# Mutating a nanobody against a bacterial DUF4325 domain-containing protein

The target is a bacterial DUF4325 domain-containing protein.

Target sequence: MKIVIKDTFSKDYITREAGEKLRNMIIQSNEVLTIDFSNTKIASTSFFDEAFAKLSDEKIQKKWKDFICIININELDKKLLIQITKNRNVDLF

Starting nanobody, numbered sequentially rather than by an antibody scheme: EVQLQASGGGLVQAGGSLRLSCAASRSLSSIYFMGWYRQAPGKQRELVASIFSSGKKFYPDSVKGRFAISRDNAENTVYLQMNSLKPEDTAVYYCNTITRSAREFWGQGTQVTVSS

The predicted pose of the binder on its target:
């Protein structure tokens, strides 16, 4: 299953609401997810925290890097995402 | 840049088997994800098998138990063993990779046709 961030959230992709919706899609999926960051500039700790770091709060015992594929993320956003998720022991890379 | 070459498609009777190969132009150590997708005419492309660099595999319910993905790091090749083939498995099969730099690459398709 492929989730294109800009198609899914349009111009609202940096909000906590968009982050929460993405997290719910992740936890409800029974298949490998490819999350495509094409044409986005997130630069938002709020979005990444809500979407990915808060996966640590879920009771699901899953190794997220064996389930989530992230593509087309720019270098700044990738570093920010890694930093935010590392503090919560969510490994995506 | 990763170049992928898919091969091994063909015509097979229902209940038969095929093995697809996907050769990568660079070491699988730089590859995070390898996947096999299929697309039948008028249908959306769907994932049918995947393997992560960790060795973790995934199959959708439609092929689970019939398809098996494997990896040969020495040959930089990923295989899809397809058993108990059905007419609904008829599609163009594509291999796909995602590198550790979060870049996606696609191979050319190979046709699989399963006759009733």
């Amino acid at each position: 299953m492929k989730i294109v961030i800009k198609d899914t959230f349009s111009k609202d992709y940096i909000t906590r609401e968009a982050g929460e919706k993405l997290r719910n899609m992740i936890i409800q999926s029974n298949e490998v997810l490819t999350i495509d960051f094409s044409n986005t500039k997130i630069a938002s700790t709020s979005f990444f925290d809500e979407a990915f770091a808060k996966l640590s709060d879920e009771k699901i015992q899953k190794k997220w890097k064996d389930f989530i594929c992230i593509i087309n993320i720019n270098e700044l956003d990738k570093k920010l995402l890694i930093q935010i998720t590392k503090n919560r022991n969510v490994d995506l890379f | 840049e990763v170049q992928l070459q898919a091969s091994g498609g063909g015509l097979v009777q229902a209940g038969g088997s095929l093995r697809l190969s996907c050769a990568a132009s660079r070491s699988l150590s730089s590859i995070y994800f390898m996947g096999w997708y299929r697309q039948a005419p008028g249908k959306q492309r769907e994932l049918v098998a995947s393997i992560f660099s960790s060795g973790k595999k995934f199959y959708p319910d439609s092929v689970k138990g019939r398809f098996a993905i494997s990896r040969d790091n020495a040959e930089n090749t990923v295989y899809l063993q397809m058993n108990s083939l059905k007419p609904e498995d008829t599609a163009v099969y594509y291999c796909n990779t995602i590198t550790r730099s979060a870049r996606e690459f696609w191979g050319q398709g190979t046709q699989v046709t399963v006759s009733s």

The structures and binding effects described here are a prediction model's plausible guesses, and none has been measured.

## Design 1: I98Y

Ile98, in the nanobody's CDR3, rests against the target's Cys69 and Ile71, and here it becomes tyrosine. Predicted affinity falls sharply from that of the starting design, our first reference. The nanobody can no longer be placed reliably, perhaps because a long aromatic side chain does not fit where isoleucine meets this target strand.

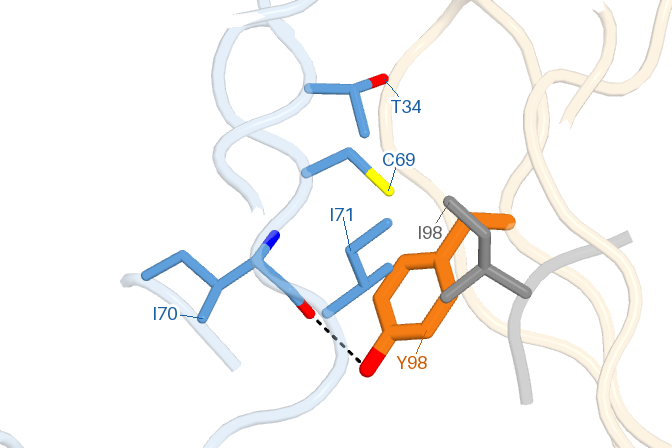
I98Y beside target Thr34, Cys69, Ile70 and Ile71, with the old side chain gray, the new one orange and target residues blue. Here and below, any dashes link polar atoms that lie close in one sampled model; the text follows the consensus of the predictions, so the two can differ.

## Design 2: F33W

Phe33 in CDR1, which also touches the target's Cys69, is enlarged to tryptophan. Predicted binding is much weaker. No dependable binding mode emerges, so I can only suspect that the indole is an awkward shape for this spot.

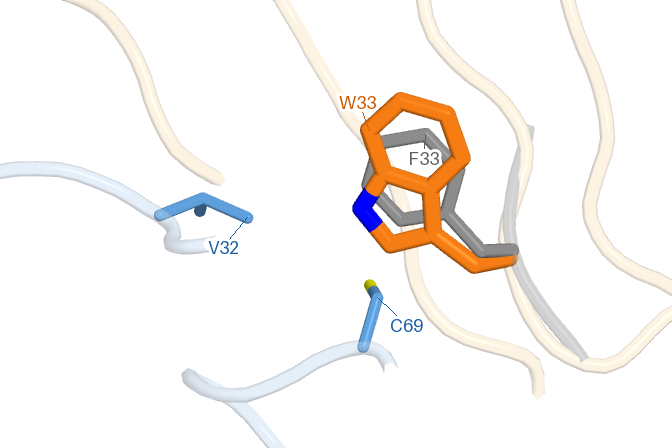
F33W overlaid on the reference pose, near target Val32 and Cys69.

## Design 3: Y32M/F52V

Methionine replaces CDR1's Tyr32, which hydrogen bonds to the target backbone at Lys65 and Ile68 and leans on Lys65 and Cys69. Valine replaces CDR2's Phe52, whose ring covers target Val32, Lys65, Asp66, Phe67 and Cys69.

Predicted affinity falls steeply, and the geometry of the complex becomes uncertain. The pair gives up both a hydrogen-bonding hydroxyl and a broad packing surface, and either loss could be responsible.

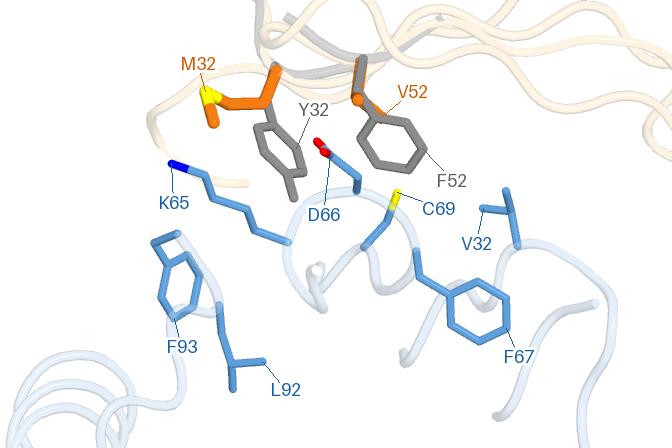
Y32M/F52V on the reference pose, with target residues including Val32, Lys65, Phe67 and Cys69.

## Design 4: Y32L/S54F

The nanobody's Tyr32, with its bonds to the target backbone, now becomes leucine. Ser54 in CDR2, which hydrogen bonds to target Asp66, becomes phenylalanine. The result is far weaker predicted binding, with no trustworthy pose. Neither new side chain can hydrogen bond, a plausible cause, although their effects cannot be separated.

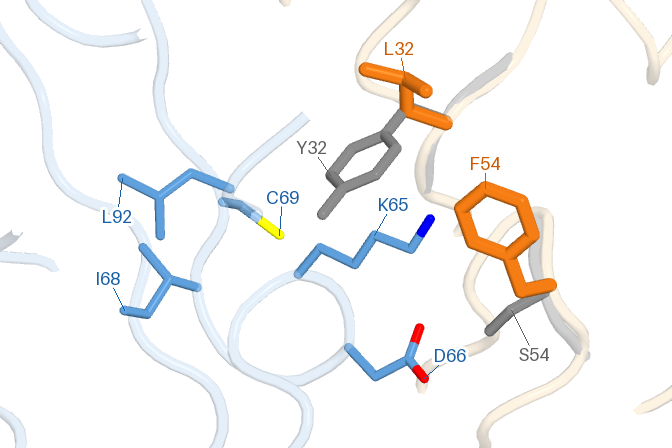
Y32L/S54F on the reference pose, near target Lys65, Asp66, Ile68, Cys69 and Leu92.

## Design 5: F52Y

This mutation adds a hydroxyl to the nanobody's Phe52, the ring lying across target Val32, Lys65 to Phe67, and Cys69. Predicted affinity falls a long way, and the docking is unresolved. A buried hydroxyl needs both room and a polar partner, and this patch may not supply them.

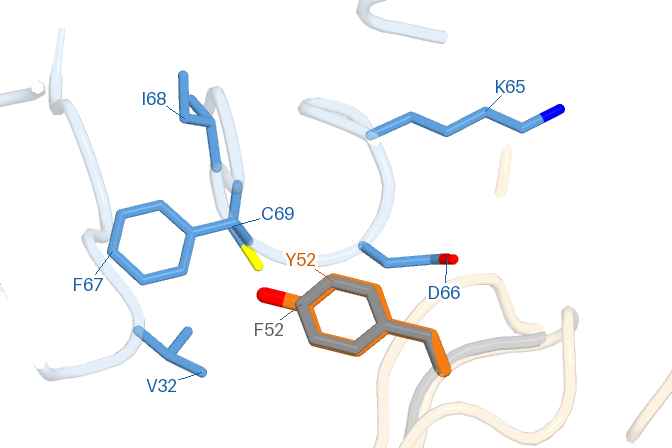
F52Y overlaid on the reference pose, facing target Val32 and Lys65 through Cys69.

## Design 6: R100Q

Arg100 in CDR3 uses its backbone to hydrogen bond with target Lys78. With glutamine in its place, predicted binding is much weaker and the nanobody's position is in doubt. The old contact does not explain this, since glutamine has the same backbone. Charge or loop conformation may be involved.

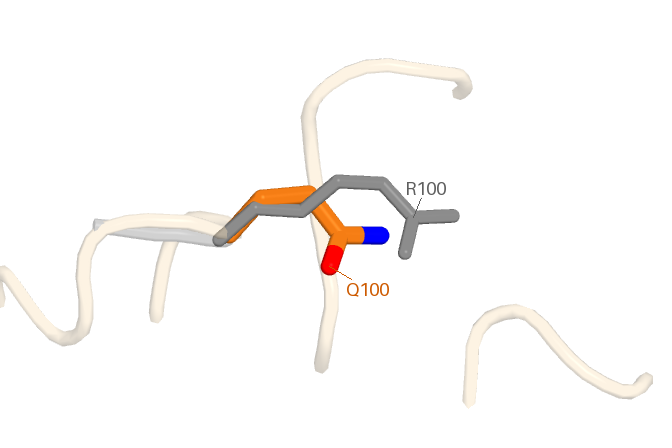
R100Q on the reference pose, with no target residue near enough to draw.

## Design 7: Y32K

Lysine replaces the nanobody's Tyr32, which packs against target Lys65 and Cys69 and bonds to the backbone of Lys65 and Ile68. Predicted affinity rises, and this design becomes the reference.

Lys32 hydrogen bonds to the target backbone at Ile68 and Leu92, without the packing the ring provided. Backbone carbonyls are good partners for an ammonium group, and the flexible chain probably lets it settle between two segments far apart in sequence.

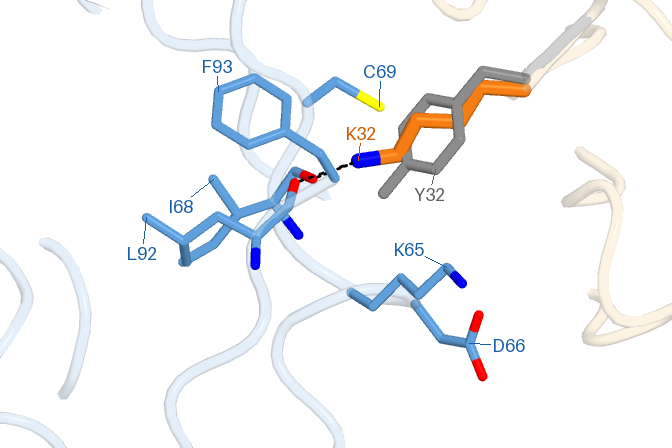
Y32K among target Lys65, Asp66, Ile68, Cys69, Leu92 and Phe93.

## Design 8: K32I/I98L

The newly placed Lys32, bonded to target Ile68 and Leu92, becomes isoleucine, while Ile98, on target Cys69 and Ile71, becomes leucine. Predicted affinity falls heavily, leaving no reliable complex to inspect. Isoleucine cannot make lysine's side-chain hydrogen bonds, though the different branching at position 98 could also contribute.

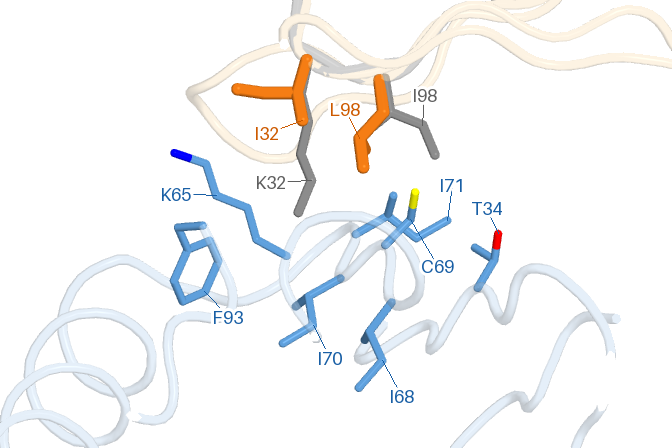
K32I/I98L on the reference pose, with target residues including Lys65, Ile68, Cys69 and Ile71.

## Design 9: F33W

Tryptophan again replaces the nanobody's Phe33 next to target Cys69, this time with Lys32 present. Predicted binding is far weaker than for the reference. Trp33 still touches Cys69, so the contacts offer no explanation, but the larger ring finds no additional partner.

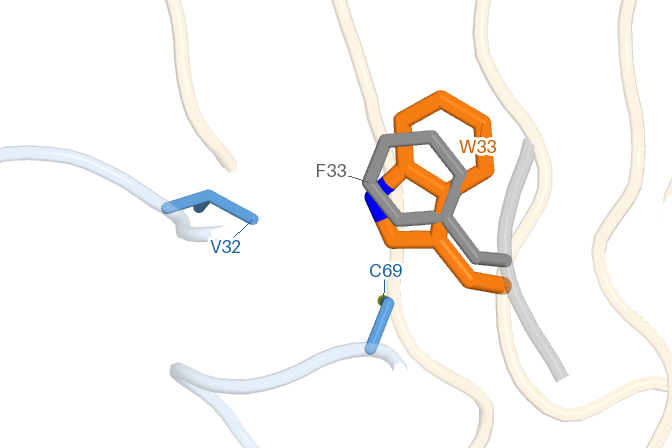
F33W beside target Val32 and Cys69.

## Design 10: K32R/I98G

Arginine takes over from the nanobody's Lys32, the partner of target Ile68 and Leu92, and glycine removes the Ile98 side chain from target Cys69 and Ile71. There is a large fall in predicted affinity, and no convincing pose. Glycine sacrifices packing and may loosen CDR3, while arginine donates hydrogen bonds with a different geometry. Either could matter.

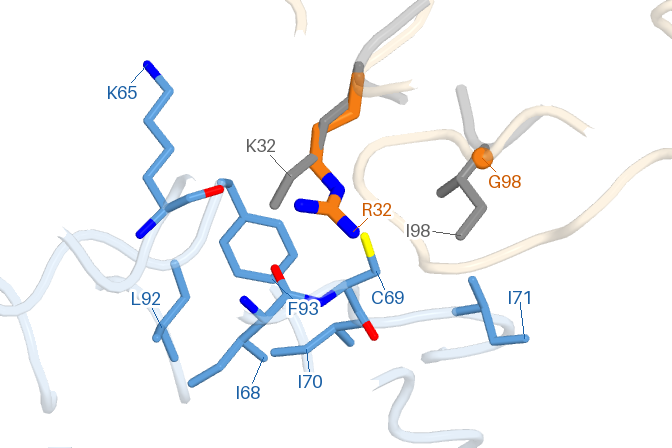
K32R/I98G on the reference pose, with target residues including Ile68, Cys69, Ile71 and Leu92.

## Design 11: F58Y/R100K

Phe58 in CDR2, lying against target Glu31 and Val32, becomes tyrosine. Arg100, whose backbone bonds to target Lys78, becomes lysine. Predicted binding is stronger, and both mutations join Y32K in the reference.

Tyr58 packs against target Val32, Asp66 and Phe67 and hydrogen bonds to the Asp66 backbone. Lys100 only grazes target Lys78 and Phe93, while Lys32 gains packing against target Cys69. The new bond from Tyr58 is the most appealing explanation, but neither mutation is tested alone.

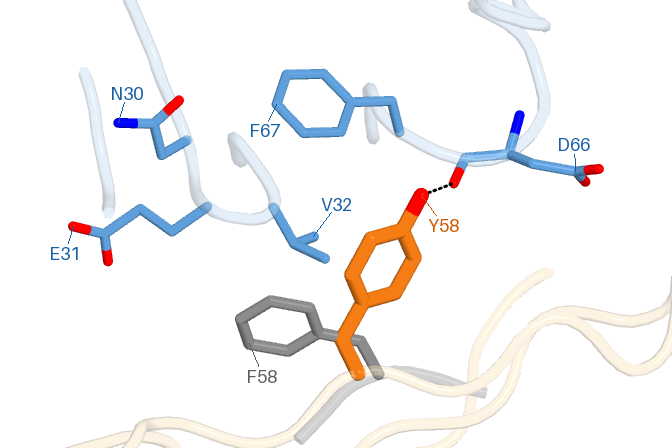
F58Y with target Asn30, Glu31, Val32, Asp66 and Phe67.

## Design 12: F52M

Methionine replaces the nanobody's Phe52 on the target patch running from Val32 across Phe67 to Cys69. Predicted affinity falls markedly.

Met52 reaches only target Asp66 and Cys69. Nearby, Tyr58 picks up target Glu31 but loses Val32, along with its packing and hydrogen bond at Asp66. This suggests that the phenyl ring both fills the patch and helps keep Tyr58 seated.

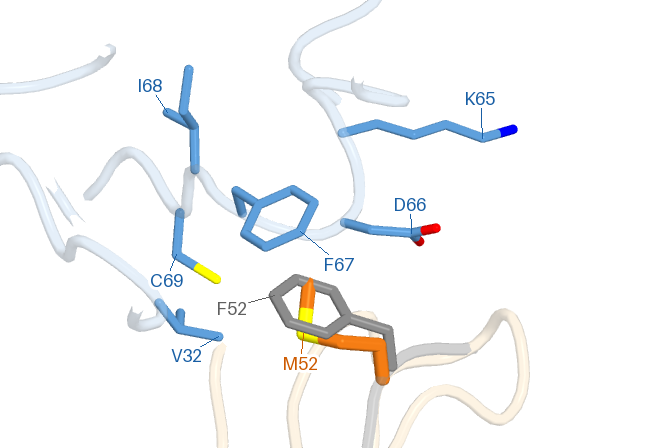
F52M opposite target Val32 and Lys65 through Cys69.

## Design 13: K100M/A102Y

In CDR3, Lys100, in light contact with target Lys78 and Phe93, becomes methionine. Ala102, joined backbone to backbone with target Asn72, becomes tyrosine. Predicted binding is weaker.

Tyr102 keeps that hydrogen bond and adds packing against target Lys78 and Phe93, while Met100 has no persistent partner. Over in CDR1, Lys32 loses its bonds to target Ile68 and Leu92 and its contact with Cys69. The local gain may come at the price of a shift that disengages Lys32, though the lost charge could also count.

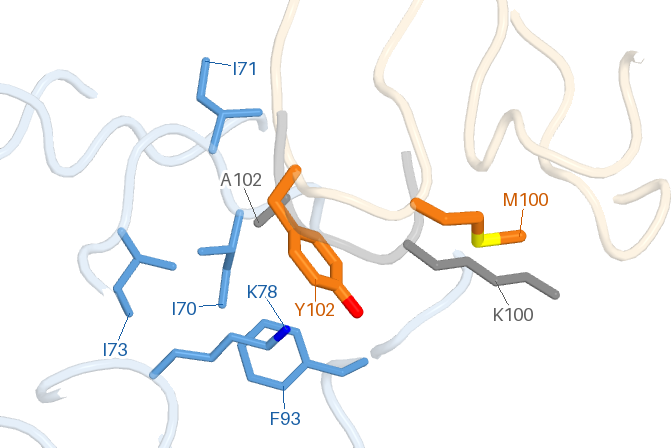
K100M/A102Y near target Ile70, Ile71, Ile73, Lys78 and Phe93.

## Design 14: F52Y

The nanobody's Phe52, still on the patch around target Val32 and Phe67, becomes tyrosine, now alongside Lys32, Tyr58 and Lys100. Predicted affinity again falls sharply, with no well-defined pose. Seeing this in two backgrounds suggests that the site itself disfavors the hydroxyl.

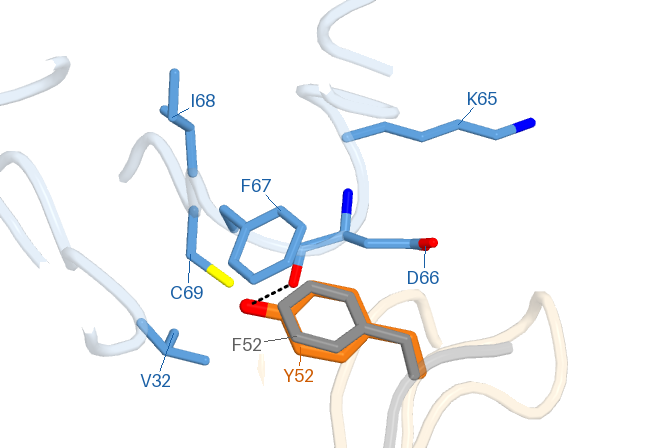
F52Y with target Val32 and Lys65 through Cys69.

## Design 15: F33I/S101N

Isoleucine replaces the nanobody's Phe33 against target Cys69, and asparagine replaces CDR3's Ser101, which just brushes target Lys78. Together they make predicted binding much weaker.

Both positions keep those contacts, but Tyr58 stops packing against target Asp66. That seems too little to explain so large a change. Ring shape at position 33 may matter, although Asn101 cannot be excluded.

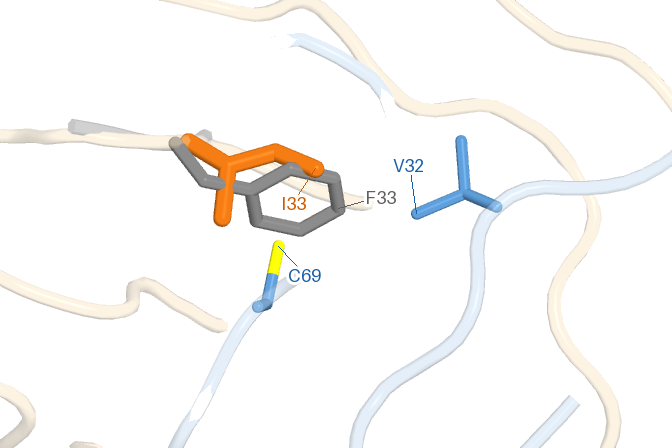
F33I next to target Val32 and Cys69.

## Design 16: M34H

Met34 in CDR1, which has no lasting contact with the target, becomes histidine. Predicted affinity rises, and M34H is carried into the reference.

His34 does not engage the target either, though the nanobody's Ala102 now packs against target Ile71. This position usually points into the nanobody core, so I would guess at an indirect effect on how the loops sit.

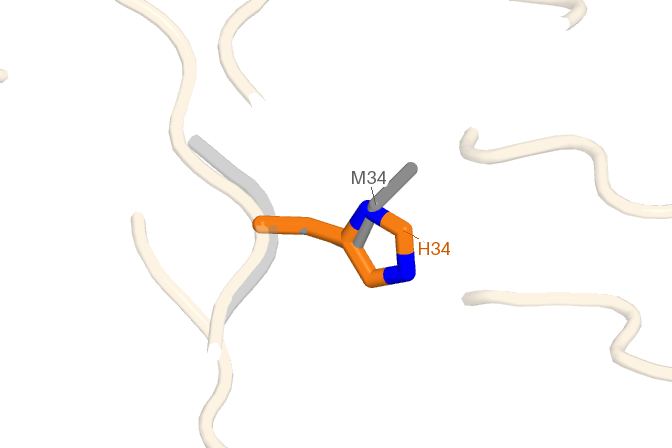
M34H, with no target residue close enough to be shown.

## Design 17: S101T

The nanobody's Ser101, in glancing contact with target Lys78, gains a methyl group as threonine. Predicted affinity is essentially unchanged, and the reference keeps serine. Thr101 makes the same marginal contact, so the methyl presumably finds little to meet or disturb.

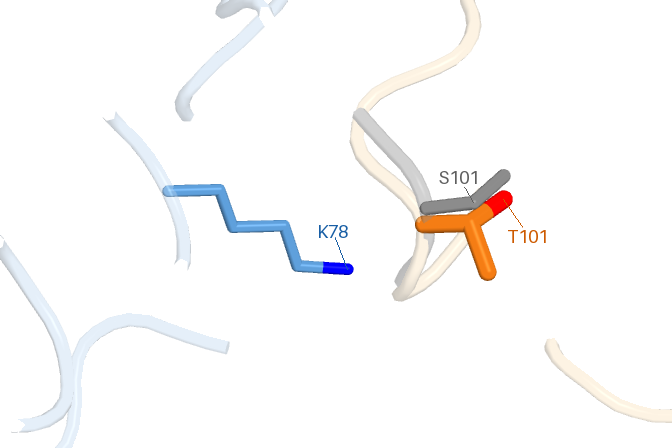
S101T beside target Lys78.

## Design 18: S54Y

Tyrosine replaces the nanobody's Ser54, the hydrogen-bond partner of target Asp66. Predicted binding becomes far weaker.

Tyr54 lies against target Lys65 instead. Tyr58 also loses its bond to the target's Asp66 backbone and its packing with Asp66 and Phe67, and picks up Glu31. As may have happened with phenylalanine here, a large ring seems unable to stand in for a short polar side chain.

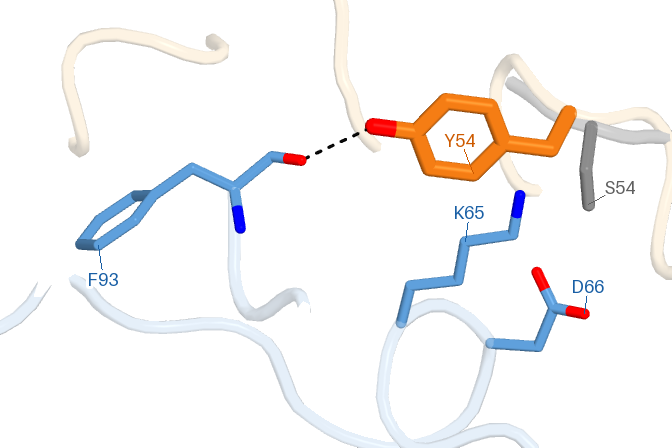
S54Y near target Lys65, Asp66 and Phe93.

## The final design and what the target favors

The best design is Design 16, which carries Y32K/M34H/F58Y/R100K. Its predicted binding is much stronger than that of the starting nanobody, and its interface is modelled with confidence.

Final sequence: EVQLQASGGGLVQAGGSLRLSCAASRSLSSIKFHGWYRQAPGKQRELVASIFSSGKKYYPDSVKGRFAISRDNAENTVYLQMNSLKPEDTAVYYCNTITKSAREFWGQGTQVTVSS

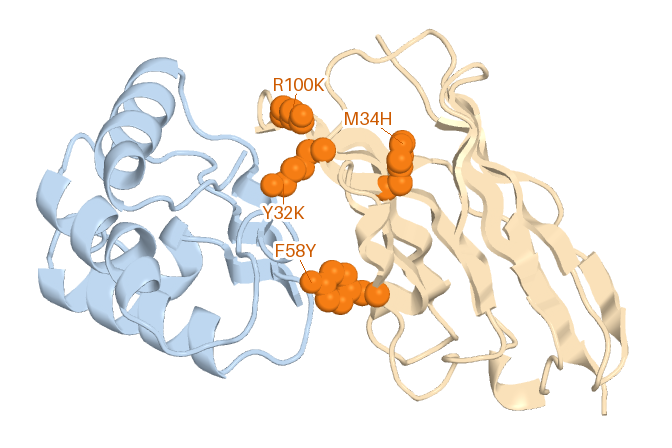
The final complex, with the target pale blue, the nanobody pale orange and side chains that differ from the start as orange spheres.

The predictions favor closely fitted packing over the target's Val32, Phe67, Cys69 and Ile71, bordered by hydrogen bonds to its backbone. On the nanobody, Phe52 is central: both tyrosine and methionine greatly lower predicted affinity. Phe33, which ends up against target Val32 and Cys69, is preferred to tryptophan, and Ile98 to tyrosine. Other replacements at those two positions fare poorly too, but appear only in pairs.

Around that core, the predictions favor well-placed hydrogen-bond donors. In the final model, Lys32 reaches the target backbone at Lys65, Ile68 and Leu92. Target Asp66 is held by the nanobody's small Ser54, by Tyr58 at its backbone, and by packing from Lys56. In CDR3, the backbones of Lys100 and Ala102 bond to target Lys78 and Asn72 respectively, and Glu104, never varied, forms a salt bridge with target Lys2. A positive residue at nanobody position 100 may be preferred, histidine at 34 appears to help indirectly, and 101 accepts serine or threonine.

The changes to avoid, on these predictions, are larger aromatics at nanobody positions 33, 54 and 98, altering the Phe52 ring, and probably nonpolar side chains at 32. New packing at the rim is not expected to improve binding if it pulls Lys32 or Tyr58 away from the target backbone.